Editing a minibinder against a fibrinogen C-terminal domain-containing protein

The starting design is a 64-residue minibinder that lays its fifth strand between strands of the target, a fibrinogen C-terminal domain-containing protein from Euteleostomi, possibly represented by just one domain. All structures and binding outcomes described here are computed by a predictive model, not measured in a laboratory.

Target sequence: FLKNHHCANIFLLKGGKREEEKPFRDCADVYHAGFNKSGIYTIYINNMPEPKKVFCNMDINGGGWTVIQHREDGSLDFQRGWKEYKMGFGNPSGEYWLGNEFIFAITSQRQYTLRIELMDWEGNRAYSQYDRFHIGNEKQNYR

Starting binder sequence: MIIFIPRSPNRLTIYDDDGDPLLEITRGDDPNVLRVTAFDDDPILGVPPGKGVPLGEITLLLRR

Predicted structure:
Amino acid sequence: FLKNHHCANIFLLKGGKREEEKPFRDCADVYHAGFNKSGIYTIYINNMPEPKKVFCNMDINGGGWTVIQHREDGSLDFQRGWKEYKMGFGNPSGEYWLGNEFIFAITSQRQYTLRIELMDWEGNRAYSQYDRFHIGNEKQNYR
Amino acid sequence: MIIFIPRSPNRLTIYDDDGDPLLEITRGDDPNVLRVTAFDDDPILGVPPGKGVPLGEITLLLRR
């Protein structure tokens, strides 16, 4: 990790095999770089000091979906306070919440579609999609 | 579109630009049961509005 006021481009030019590649900003960047397998990837969210591990879904409609929340078995306690919902909790290998601050940072730069995937205990699936999804900053309570 | 994140993890509500709810995910008495509520004319394919449908997985995803 390097401090956020150092130019990341300088260190990428000095680094290993990724000298010529820009950092992945979301899972769409990961997909377009040729990674077509769903799994955990590291993305570099603008205005955030640390890279973030996220689950990328590459199987749904052309891939490139950045997972911001996953619930599957109730093993993770979602009764959390403001700070935890702000910064995220859980692990992308299972249940997690990415964090409102990261969701704000992602959606404030570009227009995003929110997709909600549901599956019941019998394996029946449903989804909903909402174009032009965004949230406000912390002062706006992430509305 | 506006997402309002409740202080309690038992309720997640998605709102339209006018501040009206579109979709709500709630936790019932059984912590392993999540419910999806669609408001008015069903924005969710195959899920009846207002029913407590037991869900195995819920995933929220973003793509540009």

Binder residues G56 to R63 form backbone hydrogen bonds with target T66 to R71 on one side and target T113 to M119 on the other. Binder I58, L60 and L62 face largely nonpolar surfaces, while binder R64 forms salt bridges with target D26 and D29. Every edit below is in the binder, and each candidate is made from and compared with the current lead, initially the starting design.

1. I2Q+T59N+L61P+R63G is predicted to diminish binding and is dropped. The model finds no reliable placement for it. In the lead, binder T59, L61 and R63 pair with target E117, R115 and T113, while binder I2 has no steady contact. Proline lacks the backbone NH used in strand pairing, making L61P a plausible cause, though the other edits may contribute.

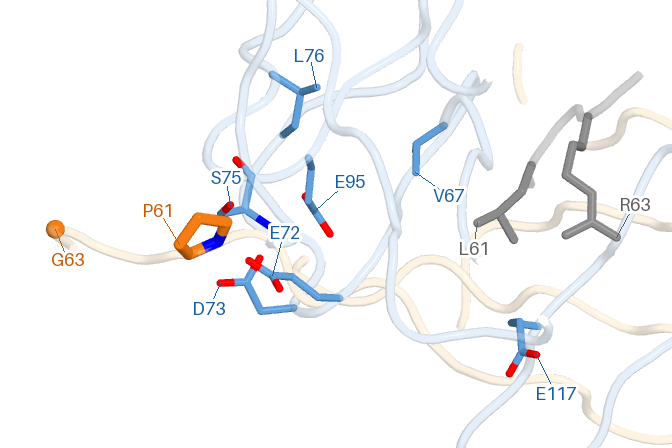
L61P and R63G overlaid on the earlier pose near target V67, E72 and E117, with old side chains gray, new ones orange and target residues blue. Dashes in these pictures mark polar contacts in a single prediction; the discussion ignores those that don't recur across predictions.

2. R27K+E57Q leaves predicted affinity about level, so the lead stands. The edits relieve like-charge pairings between binder R27 and target R71 and between binder E57 and target E72. Binder Q57 keeps its backbone bonding to target M119 but stops packing against target H70. Easing these repulsions brings no evident net benefit.

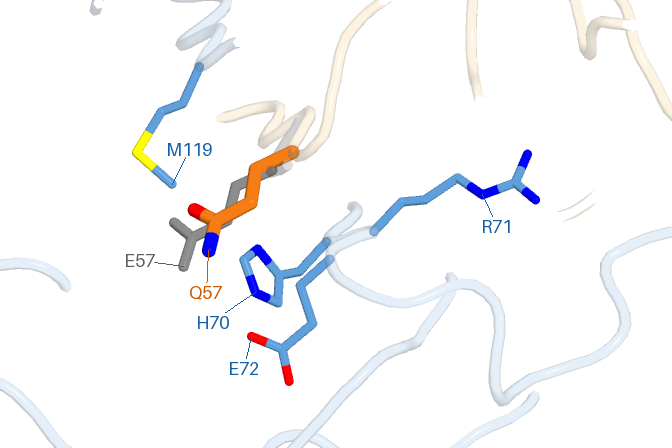
E57Q beside target H70, R71, E72 and M119.

3. P54M+G56Y ties with the lead in the prediction and is not kept. Binder residue 54 only grazes target D120 and W121, before and after. Binder Y56 retains the backbone bond to target M119 and adds packing on M119 and W121, while binder E57 gains a salt bridge to target R125. There appears to be room for a ring here, but little reward.

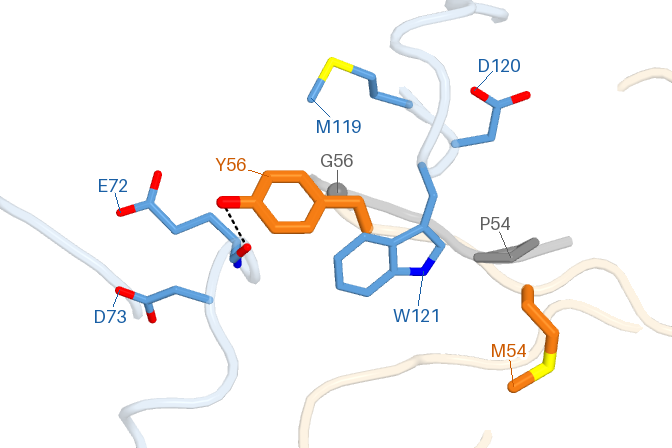
G56Y and P54M near target M119, D120 and W121.

4. With L60F+L61N, predicted binding is weaker, and the lead is retained. No trustworthy complex emerges. Binder L60 ordinarily rests against target I68, Q69 and I116, where phenylalanine may be too bulky. Binder L61 covers target W65 and V67, which polar asparagine would probably do less well. Either edit could be responsible.

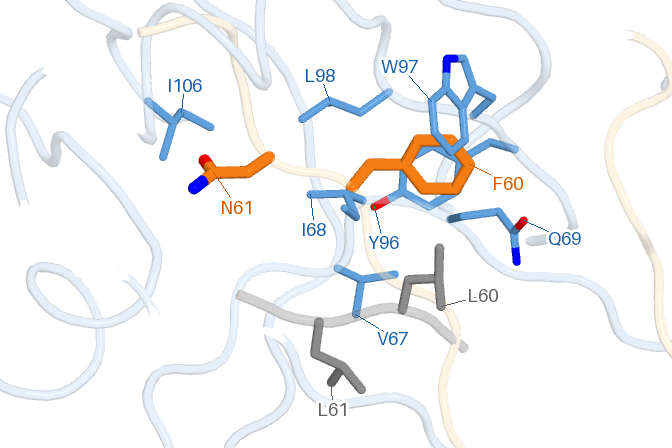
L60F and L61N superposed on the earlier pose, with target V67, I68, Q69 and W97.

5. I58V+L62Q is inferior by the score and is set aside. Its position on the target is uncertain. Valine shortens a side chain that lies against target R71 and L118, and glutamine brings a polar amide to the hydrophobic pocket of target I68, Y112, L114 and F133. Burying an amide without partners is probably costly, although that edit is not isolated.

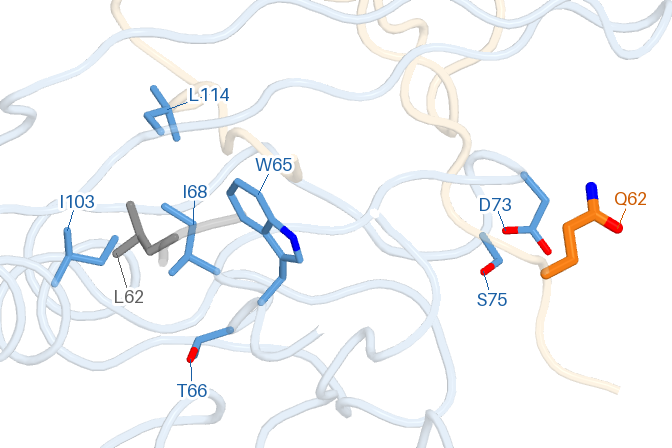
L62Q placed on the earlier pose, with target W65, T66, I68 and L114.

6. V36I+I44V makes no appreciable difference to predicted binding, and the lead is unchanged. Binder I36 packs on target L118 just as valine does. Shortening binder I44 reduces its packing on target S128 to a glancing approach. These flanking sites seem to tolerate small aliphatic exchanges.

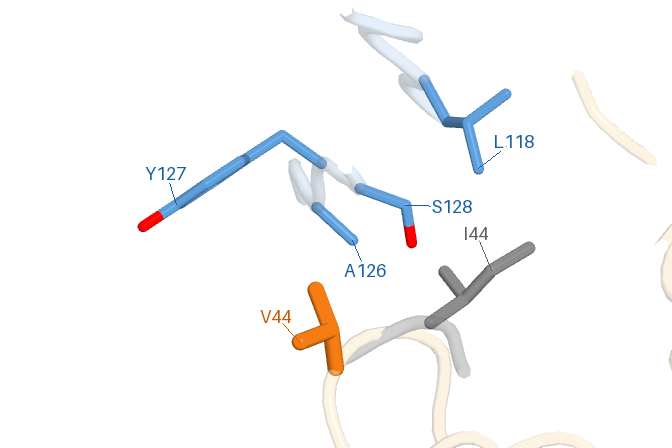
I44V next to target A126, Y127 and S128.

7. L23Y+L55N comes out behind in the prediction and is discarded. In the lead, binder L23 touches target I116 and binder L55 touches target L118. A bulky phenol and a polar amide may suit these aliphatic partners less well, but without a dependable model of the complex their effects cannot be separated.

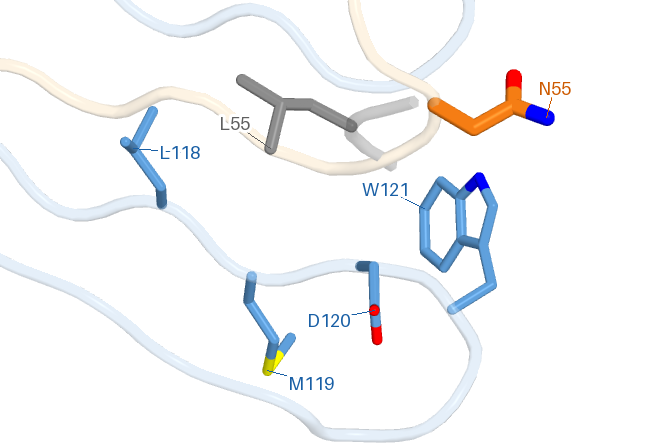
L55N near target L118, M119, D120 and W121.

8. Predicted affinity is lower for V47A+L60E, which is not adopted. The binder again lacks a well-defined placement. Binder V47 is a loop residue with no consistent target contact, so suspicion falls on L60E. A carboxylate against target I68 and I116 would probably lose its water with little compensation.

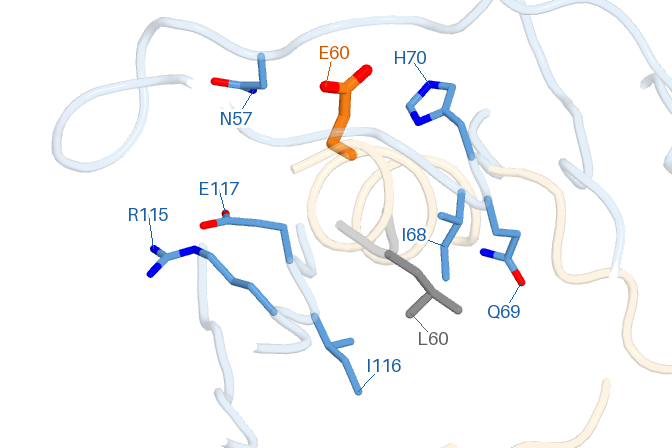
L60E overlaid on the earlier pose beside target I68, Q69 and I116.

9. I3V+I58Y is predicted to boost binding and becomes the current lead. Binder Y58 keeps the backbone pairing and packing with target R71, and trades contact with target L118 for packing and a hydrogen bond with Q69, plus a backbone bond to H70. Tyrosine's ring and hydroxyl plausibly suit this partly polar site. However, binder V3 now packs on target F133, where isoleucine only brushes Y142 and R143, and binder R7 reaches target W82, so the gain may be shared.

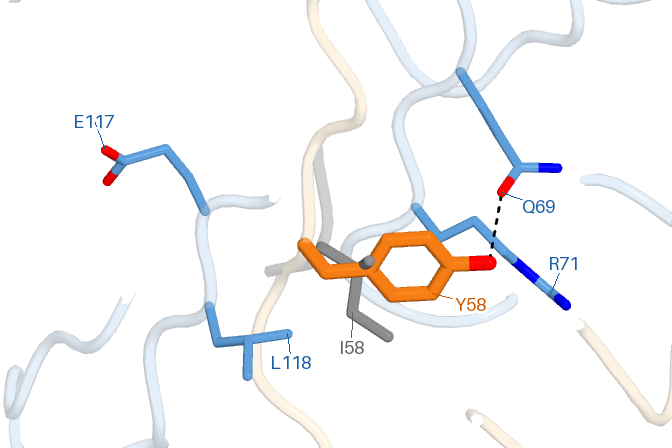
I58Y among target Q69, R71, E117 and L118.

10. L45R+P49Y+L55I+E57G is superior by the score, and all its edits are carried forward. Binder G57 preserves the backbone bond to target M119 while removing an acid close to target E72. Binder I55 packs on target L118, in place of leucine's backbone bond to W121. Binder loop residues 45 and 49 make little or no contact, and binder Y58 loses its backbone bond to target H70. Charge relief is an incomplete explanation at best, since it brings no net gain in candidate 2.

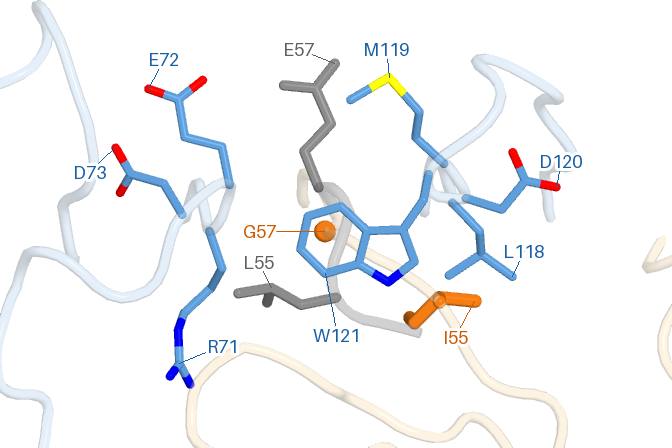
E57G and L55I near target E72, L118, M119 and W121.

11. For L22I+R45W+G56Y+L62N, predicted binding is far weaker, so the lead stays. No credible bound arrangement is found. G56Y is tolerated in candidate 3, and binder R45 hardly reaches the target. Likelier causes are the polar asparagine replacing binder L62 in its hydrophobic pocket, and the altered shape of binder residue 22 against target Y130.

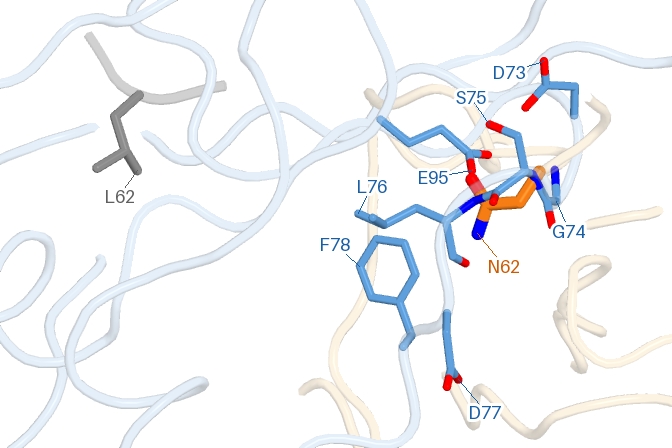
L62N superposed on the earlier pose, with target D73, L76 and F78.

12. L22M+L61I falls far behind in the prediction and is rejected. Both edits preserve hydrophobicity, yet the model cannot place the binder with confidence. Binder L22 normally meets target Y130, and binder L61 spans target N57, W65, V67, R115 and E117. Side-chain shape may matter, but the contacts do not account for so large a loss.

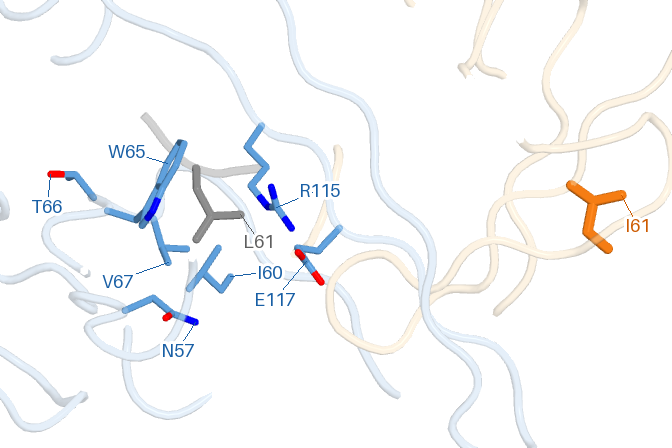
L61I laid onto the earlier pose near target W65, V67, R115 and E117.

13. I5N+T59N lowers predicted affinity and is not retained. Binder N59 still pairs with target E117, but gives up threonine's packing on target V67 and hydrogen bond to H70, instead resting on H70 and bonding to the R71 backbone. Binder N5 loses isoleucine's contact with target R143, and binder M1 and V3 also lose contacts. Reduced nonpolar packing at either site could explain the decline.

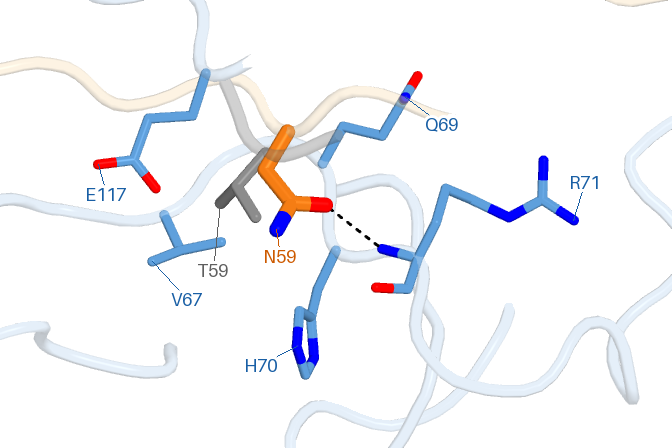
T59N beside target V67, H70, R71 and E117.

14. I2M+R45I+G56D+L61G is inferior by the score, leaving the lead in place. Binder G61 keeps its backbone pairing with target R115 but forfeits all of leucine's packing. Binder M2 loses isoleucine's contact with target F133, and binder T59 leaves target V67. New hydrogen bonds from binder I45 to target Y127 and from binder D56 to target W121 apparently fail to compensate.

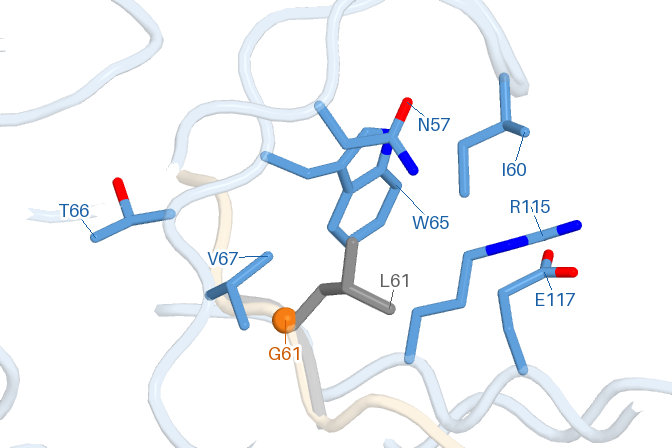
L61G near target N57, W65, V67 and R115.

15. T59S+L62E is predicted to diminish binding sharply and is dropped. The complex cannot be modelled reliably. Serine lacks the methyl group that probably lets binder T59 pack on target V67, while glutamate puts a charge where leucine meets target I68, L114 and F133. The latter seems the greater liability, consistent with the other polar replacements of binder L62.

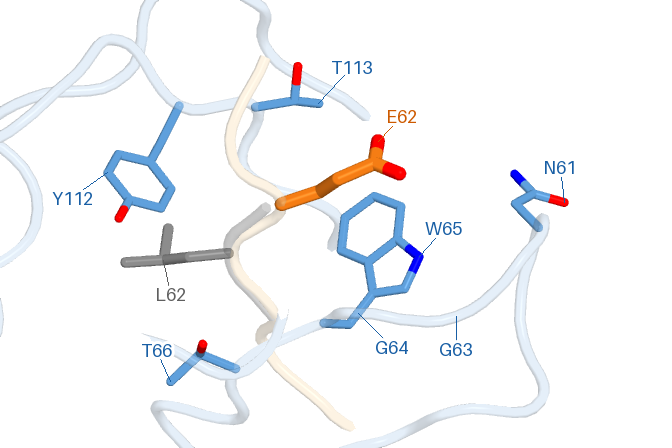
L62E with target G64, W65, T66 and Y112.

16. R7A+S8T comes out ahead in the prediction and takes over as the current lead. Neither original residue, both in the binder's first strand, holds a steady contact in the preceding lead. Binder A7 now lightly approaches target R80 and Y85, and binder T8 skims target Y85. Removing a long cationic side chain may help this strand settle, but such faint contacts leave the gain largely unexplained.

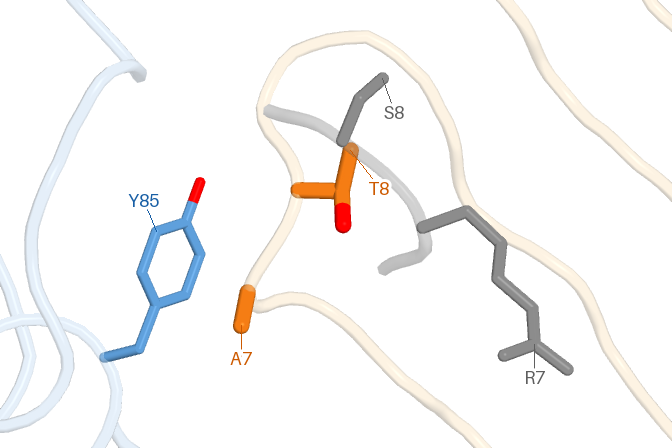
R7A and S8T near target Y85, with the old binder laid onto the new pose.

17. Predicted affinity is much lower with A7Q+V47L+L60I+L62P, and the lead is kept. No convincing placement remains. Binder A7 and V47 are marginal contacts, whereas binder L60 and L62 bond to the target backbone across T66 to Q69. Proline at 62 probably disrupts this pairing, and isoleucine at 60 may fit target I68 and I116 differently.

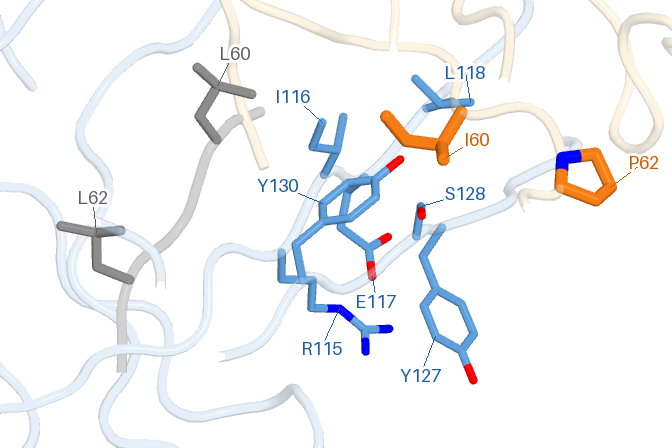
L62P and L60I overlaid on the earlier pose, with target R115, I116, L118 and Y130.

18. P6E+L62I gives stronger predicted binding and becomes the current lead. Binder I62 keeps the backbone bond to target T66 and the packing on I68, L114 and F133, and regains contact with Y112. Isoleucine is both hydrophobic and well suited to a strand. Binder E6 gives up proline's contacts with target Y85 and N100, and binder I14 leaves target I116, but binder I2 now packs on target R132 and binder V3 on target L114 and Y130. Removing proline may free the first strand to fit better, so neither edit can take sole credit.

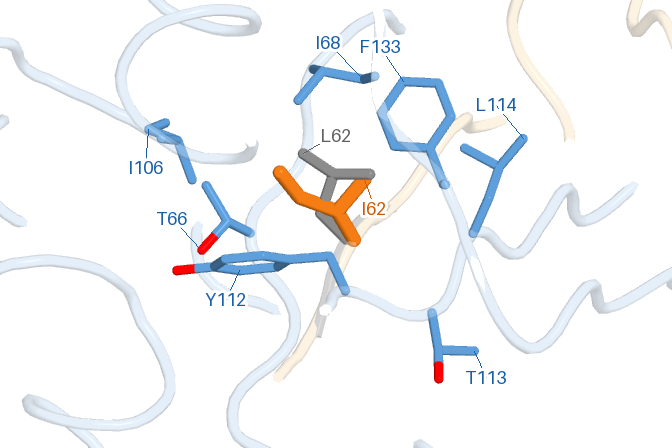
L62I among target I68, Y112, L114 and F133.

Candidate 18 is the best design overall, with a confidently modelled interface and far stronger predicted binding than the start. It carries I3V+P6E+R7A+S8T+L45R+P49Y+L55I+E57G+I58Y+L62I.

Its sequence is: MIVFIEATPNRLTIYDDDGDPLLEITRGDDPNVLRVTAFDDDPIRGVPYGKGVPIGGYTLLIRR

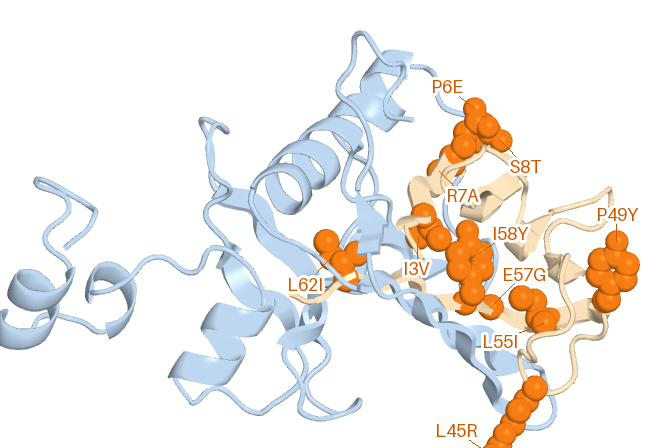
The whole final complex, with the target pale blue, the binder pale orange and side chains that differ from the start as orange spheres.

The predictions favor a binder whose residues 56 to 63 pair with the target backbone on both sides. Along this strand they favor tyrosine at 58 against target Q69 and R71, threonine at 59 beside target V67 and H70, leucines at 60 and 61, and isoleucine or leucine at 62 in the pocket of target I68, Y112, L114 and F133. Binder position 57 can do without a side chain. Binder R63 and R64 close the segment, the latter pairing with target D26 and D29.

Around this core, the predictions favor a largely nonpolar first strand, with binder V3 pairing with target R132 and H134 and binder I5 and A7 against target W97. They also favor keeping binder L22 against target Y130. They disfavor proline within the fifth strand's paired stretch, polar or charged side chains at binder positions 60 to 62, and even conservative replacement of binder L60 or L61. Because every candidate combines edits, these preferences remain inferences about individual positions.